# How a nanobody reads an exposed tryptophan on a helical bacterial protein

The residue to look at first is a tryptophan on one of the target's helices. Leucines and a tyrosine lie near it, and arginines and acidic residues surround them, so a binder has to satisfy both grease and charge. The target is a MalT-like TPR region domain-containing protein from Bacteria, and the binder is a nanobody (VHH). Every structure and every binding outcome here is computed; nothing has been measured.

Target sequence: MDGLRKAGTTHHLPRGLLTRAWLRSLENYDEGARADLDEAWEIAERGPMRLHMADIHLYRARLFHGVKPCPWKSPQEDLATAERLINECGYHRRDGELADAKQAILGLKHSA

Starting nanobody sequence: EVQLVESGGGLVRAGGSLRLSCAASLRFFGSDPAIIGWFRQDPGKEREFVAAIDIDVGLTSYPDSVKGRFTISKDNARNAVYLQMNNLKPEDTAVYYCAVMKELSRSREELDYWGQGTQVTVSS

Numbering runs sequentially along each chain, not by an antibody scheme. The tryptophan is the target's W22. In the starting design, the binder's I35 (CDR1) and M101 (CDR3) pack against it. L104 (CDR3) covers the target's L58, Y59, R62 and L63, while CDR2 sits near the target's L23. Several salt bridges frame these contacts. Each candidate below changes the working design, which is the best one so far.

## The CDR3 tip and the leucine–tyrosine patch

The first candidate carries two neighbouring CDR3 replacements, L104→T and S105→A. Together they are predicted to weaken binding sharply. L104 packs on the target's L58, Y59, R62 and L63, and the backbone of S105 hydrogen-bonds to W22. The model settles on no reliable pose for the candidate, so its new contacts can't be read. Threonine is smaller and more polar than leucine, which probably suits this patch less. The starting design remains the working design.

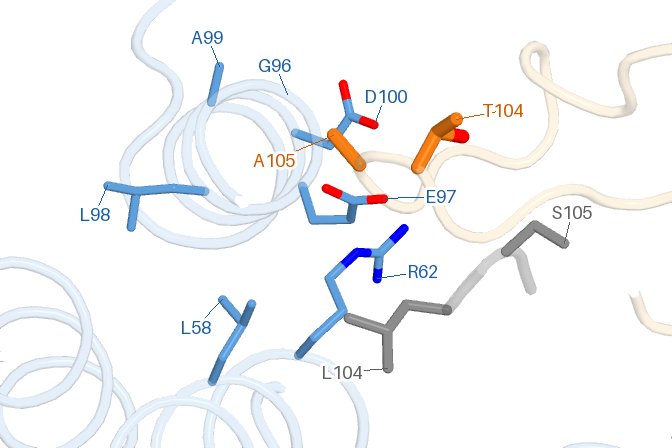
L104→T and S105→A laid onto the earlier design's pose, with the old side chains gray, the new ones orange and target residues including L58, R62 and E97 blue. Throughout, dashed lines are the polar contacts of just the one model drawn; a bond that most other predictions lack is treated as absent in the text.

Next come S61→G in CDR2 and R106→T in CDR3. This pair is predicted to leave binding about unchanged. S61's side chain hydrogen-bonds to the backbone of the target's L23 and packs on that residue; G61 merely grazes E27. R106 hydrogen-bonds to the target's S25 but sits near R62, which has the same charge, and T106 makes only slight contact with L26 and R62. Easing that repulsion may offset the lost contacts. The working design stays as it is.

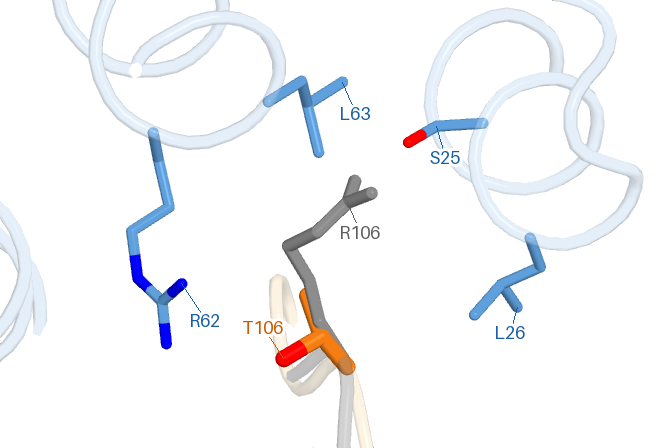
Close-up of R106→T with the target's S25, L26, R62 and L63.

The third candidate has a single replacement, L104→G. Binding is predicted to weaken plainly. The leucine's packing on the target's L58, Y59, R62 and L63 is at stake, and glycine has no side chain to replace it, which is the likely reason for the drop. The new pose is too uncertain to interpret, and the working design doesn't change.

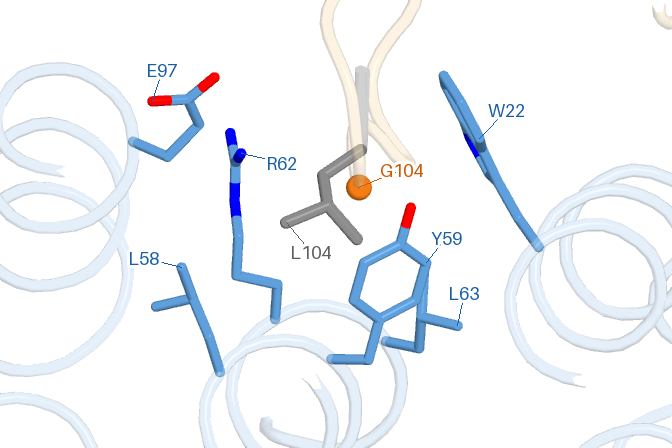
Close-up of L104→G with the target's W22, L58, Y59, R62, L63 and E97.

L104→G then returns alongside S105→A. The pair is again predicted to weaken binding plainly. G104 skims the target's W22, Y59, R62 and L63, and A105 lightly meets W22 and R62 without the earlier backbone hydrogen bond. The binder's E103 also ends up near the target's D55, another negative charge. Lost leucine packing again seems the likeliest cause, since S105→A brings no clear extra cost over L104→G alone. The working design is kept.

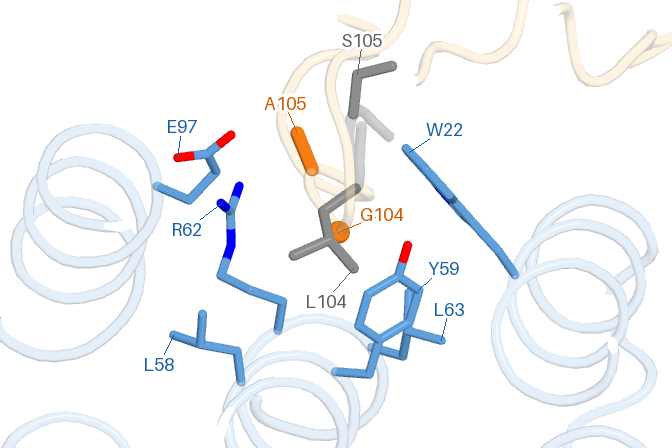
Close-up of L104→G and S105→A with target residues including W22, Y59, R62 and L63.

## Charged partners and the CDR1 contact with W22

This candidate combines D32→G in CDR1 with K102→N and E103→G in CDR3. It is predicted to weaken binding sharply. D32 pairs with the target's R93, and K102 with D100. E103 bridges R15 and R94, packs on W22 and Y59, and hydrogen-bonds to Y59, despite lying near the like-charged E97. None of the new residues carries a charge, so lost salt bridges probably matter, though the trial can't divide the blame. No dependable pose emerges, and the working design stands.

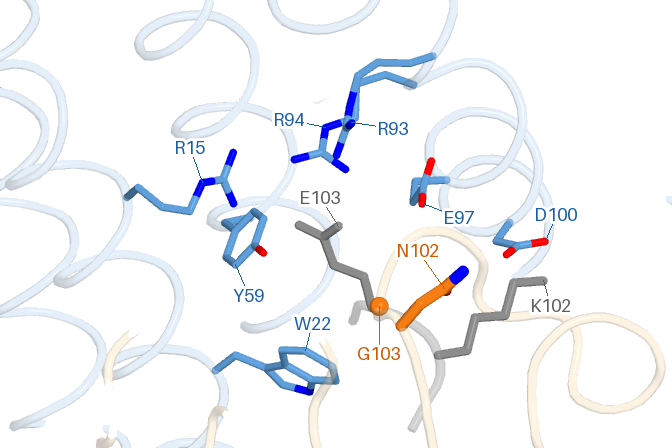
K102→N and E103→G laid onto the earlier design's pose, with target residues including R15, W22, R94 and D100.

D54→H in CDR2 joins E103→I and L104→Y in CDR3. The predicted effect is a sharp weakening of binding. D54 only brushes the target's T19, whereas E103 and L104 hold the charged and greasy contacts already described. The model gives no trustworthy pose. Tyrosine may be too bulky for the space L104 fills, but three replacements made together leave the cause open. The working design is unchanged.

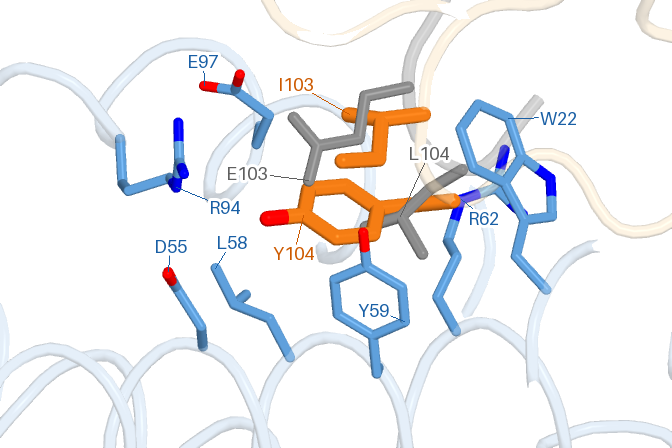
Close-up of E103→I and L104→Y with target residues including W22, L58, Y59, R62 and R94.

I35→W is tried alone in CDR1. It is predicted to weaken binding sharply. I35 packs on the target's W22, and tryptophan is a much larger side chain, so crowding is a reasonable inference. The modelled pose is too unsure to confirm it. The working design carries on.

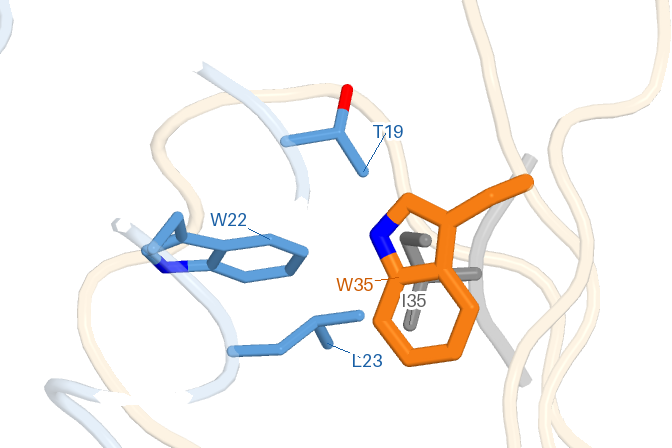
Close-up of I35→W with the target's T19, W22 and L23.

The following candidate pairs P33→G in CDR1 with L104→G in CDR3. Binding is predicted to weaken plainly. P33 has no lasting contact with the target in the working design, while L104 has its full set. The loss of leucine packing is the likelier cause, because L104→G alone gives an outcome of the same size. The new contacts can't be trusted, and the working design remains.

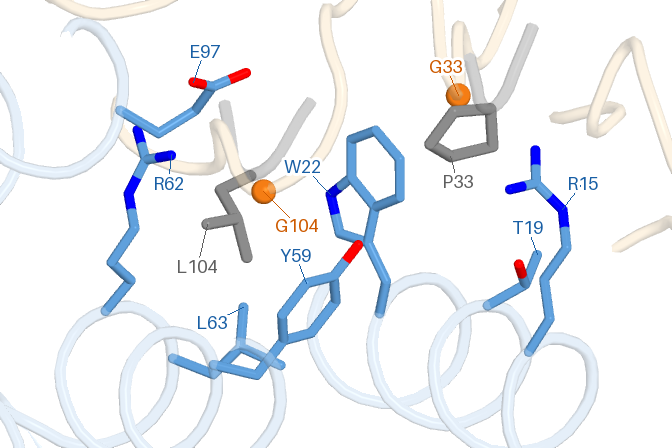
Close-up of P33→G and L104→G with target residues including T19, W22, Y59 and R62.

At position 35, the next replacement is I35→E, again alone. Binding is predicted to weaken sharply. The isoleucine offers the target's W22 a nonpolar surface; glutamate offers a negative charge, which probably fits poorly there. No firm pose is found, and the working design is retained.

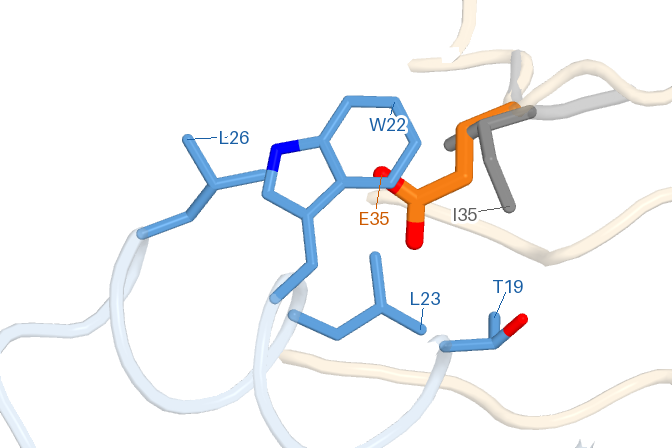
I35→E laid onto the earlier design's pose, with the target's T19, W22, L23 and L26.

D32→G, I35→A and L104→G are now combined. This candidate is predicted to weaken binding sharply. It puts at risk D32's salt bridge with the target's R93, I35's packing on W22 and L104's packing around Y59. All three side chains shrink, and the drop is larger than with L104→G alone, so the CDR1 replacements probably add to the cost. Their shares can't be separated, and the pose is unclear. The working design holds.

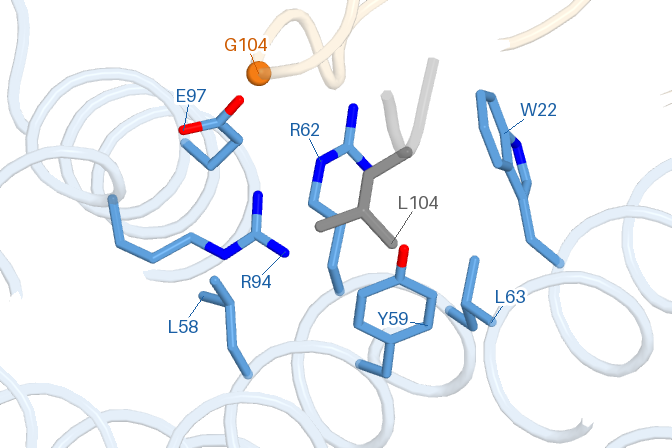
L104→G laid onto the earlier design's pose, with target residues including W22, L58, Y59 and R62.

Another CDR1 pair follows: D32→G and I35→L. It is predicted to weaken binding plainly. L35 still packs on the target's W22 and also reaches T19, but G32 only grazes R93, where D32 formed a salt bridge. The lost charge pair is therefore the likelier cause, though neither replacement is tested by itself. The working design is not replaced.

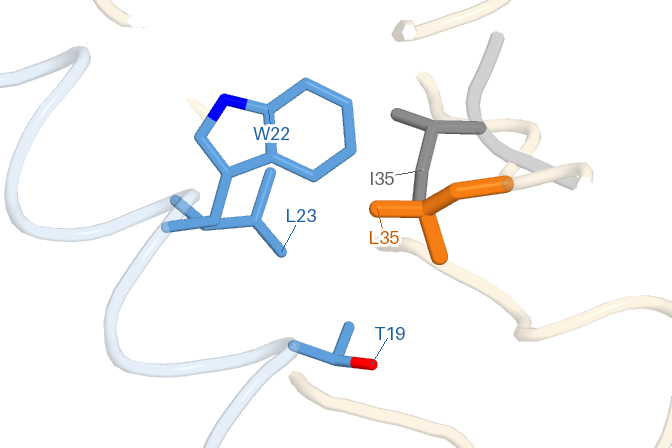
Close-up of I35→L with the target's T19, W22 and L23.

## CDR2 beside L23 and E27

Two CDR2 replacements come together here, V57→D and S61→A. They are predicted to strengthen binding plainly, and the candidate becomes the working design. A61 gives up the serine's hydrogen bond but packs on both L23 and E27 of the target. Nearby, the backbone of the binder's Y62 gains a hydrogen bond to E27, and R106 is no longer crowded against R62. Alanine's small nonpolar side chain may suit L23. Position 57 makes no steady contact before or after, so its contribution is unexplained.

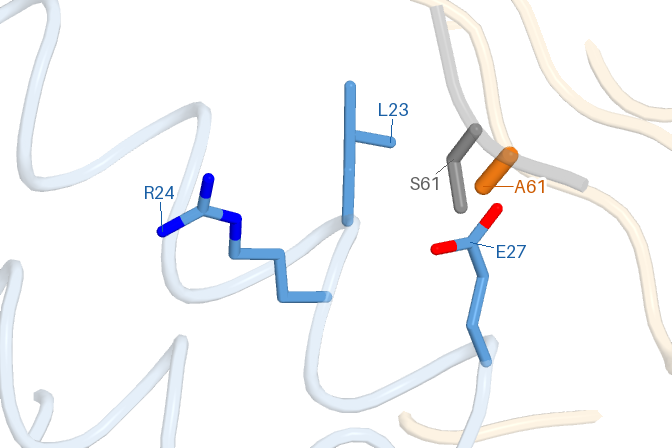
Close-up of S61→A with the target's L23, R24 and E27.

L104→G is tested again, now in this new background. It is predicted to weaken binding plainly. G104 keeps only glancing contact with the target's W22, Y59, R62 and L63. D32 gains a salt bridge with R93, and E103's backbone gains a hydrogen bond to R62, yet these apparently don't repay the lost leucine packing. The working design keeps L104.

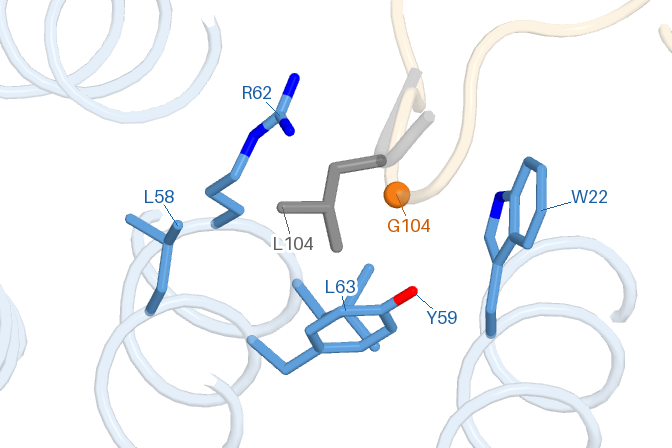
Close-up of L104→G with the target's W22, L58, Y59, R62 and L63.

A61→L in CDR2 accompanies E103→Y in CDR3. Together they are predicted to weaken binding sharply. A61 packs on the target's L23 and E27; E103 bridges R15 and R94 and contacts W22 and Y59. Tyrosine lacks the negative charge that faces those arginines, a possible cause, but the larger leucine at 61 may share it. The model yields no reliable pose. The working design stays.

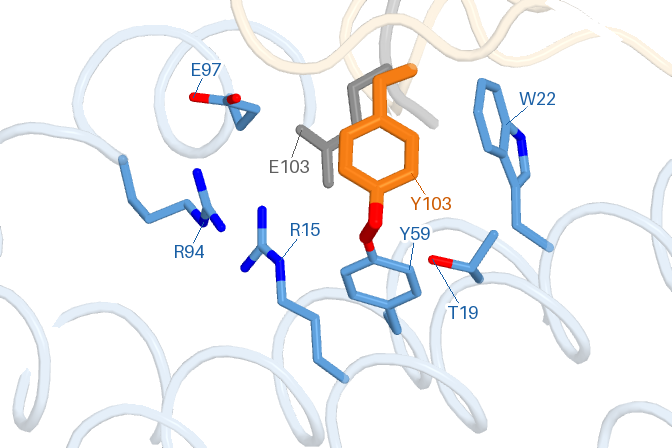
Close-up of E103→Y with target residues including R15, W22, Y59 and R94.

I35→W reappears, this time with T60→W in CDR2. The pair is predicted to weaken binding sharply. I35 now packs on both W22 and L23 of the target, and T60 lightly touches L23 and E27. Excess bulk at 35 is a likely cause, as I35→W alone did similar damage; what T60→W adds is unknown. Without a dependable pose, the contacts say no more. The working design is unaltered.

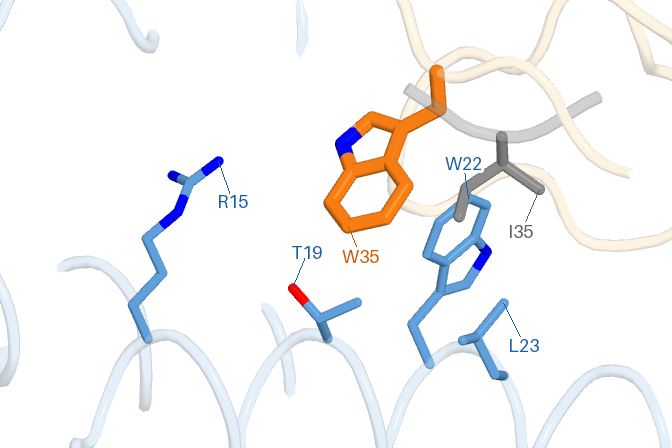
Close-up of I35→W with the target's R15, T19, W22 and L23.

T60→R in CDR2 is combined with E103→D and E110→R in CDR3. Binding is predicted to weaken sharply, and the whole pose shifts. D103 loses E103's favourable contacts and is left near the target's like-charged E97. E110's salt bridge with R62 disappears, as does K102's with D100, while R60 still just grazes E27. I35 and D54 move onto T19. Placing arginine opposite R62 reverses a favourable charge pairing, which probably contributes. The working design survives intact.

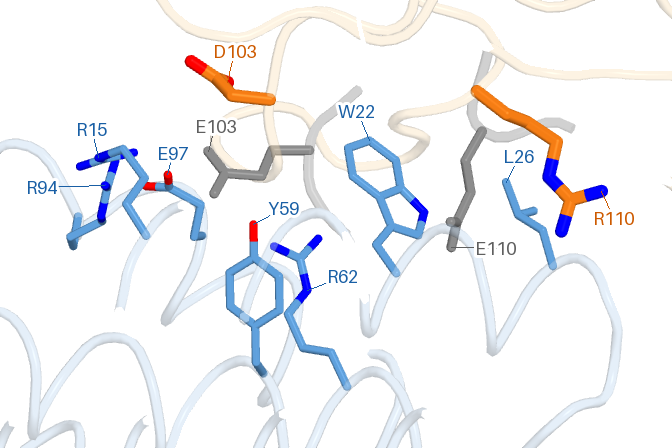
Close-up of E103→D and E110→R with target residues including W22, Y59, R62, R94 and E97.

## CDR3 and its CDR1 neighbour

S107→Y is a single CDR3 replacement. It is predicted to strengthen binding plainly and becomes the working design. Neither S107 nor Y107 shows a steady contact with the target in this comparison, so the contacts don't explain the gain.

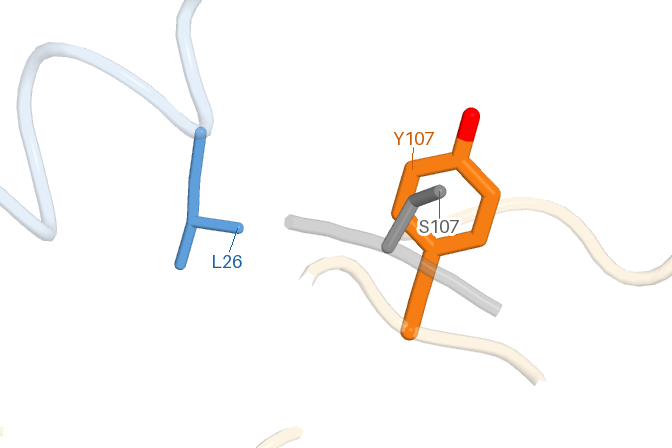
Close-up of S107→Y with the target's L26.

P33→N in CDR1 is joined by E103→L and L104→G in CDR3. The trio is predicted to strengthen binding plainly, and it becomes the working design. N33 trades packing on the target's W22 for a hydrogen bond to R94. L103 gives up E103's salt bridge but packs on L58, Y59, R94 and E97, and its backbone hydrogen-bonds to R62. G104 only skims the surface. D32 gains salt bridges with R93 and R94, and D54 a hydrogen bond to T19, while R106 loses its bond to S25. Leucine at 103 may take over the greasy role of L104, which would explain why glycine is tolerated here.

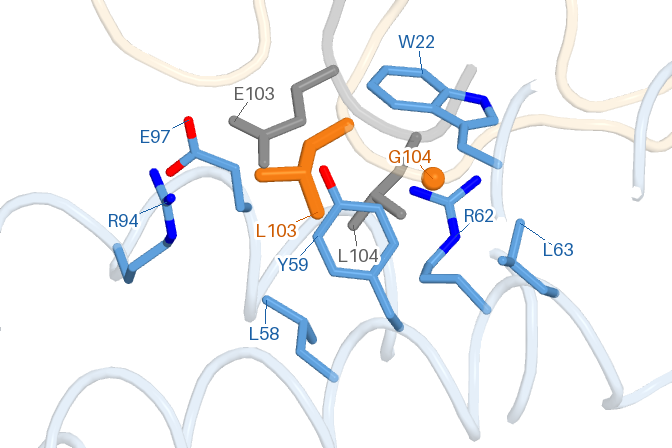
Close-up of E103→L and L104→G with target residues including L58, Y59, R62, R94 and E97.

That candidate is the overall best.

Final nanobody sequence: EVQLVESGGGLVRAGGSLRLSCAASLRFFGSDNAIIGWFRQDPGKEREFVAAIDIDDGLTAYPDSVKGRFTISKDNARNAVYLQMNNLKPEDTAVYYCAVMKLGSRYREELDYWGQGTQVTVSS

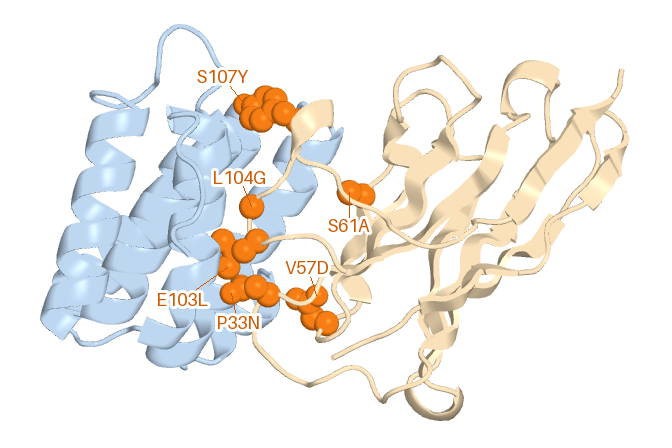
The whole final complex, with the target pale blue, the binder pale orange and the side chains that differ from the start shown as orange spheres.

Compared with the starting design, it is predicted to strengthen binding greatly. Its modelled interface is confident and shows Y107 packing on the target's L63, H65 and G66, contacts that were absent when S107→Y was tried.

## What this target wants from a binder

Around W22, the predictions favor a mid-sized greasy side chain at binder position 35. Tryptophan and glutamate each do badly there alone. Leucine keeps the contact, but was tried only alongside D32→G.

Over L58 and Y59, they favor one well-placed leucine. With E103 present, L104 supplies it, and glycine at 104 is costly. With L103 present, G104 is acceptable, at least together with N33. Glycine, isoleucine, tyrosine and aspartate at 103 all appear in sharply weakened candidates, but never alone.

For charge, the predictions favor an acid at 32 facing R93 and R94, and an acid at 110 facing R62. K102 suits the acidic D100. Replacing these residues accompanies weaker predicted binding each time, though always in combination.

Beside L23 and E27, a small residue at 61 looks best: alanine belongs to an improving pair, glycine to a neutral one and leucine to a poor one. Large replacements at 60 are worth avoiding, with the same doubt about their partners. Tyrosine at 107 has the clearest support of any new side chain, since it was predicted to help on its own.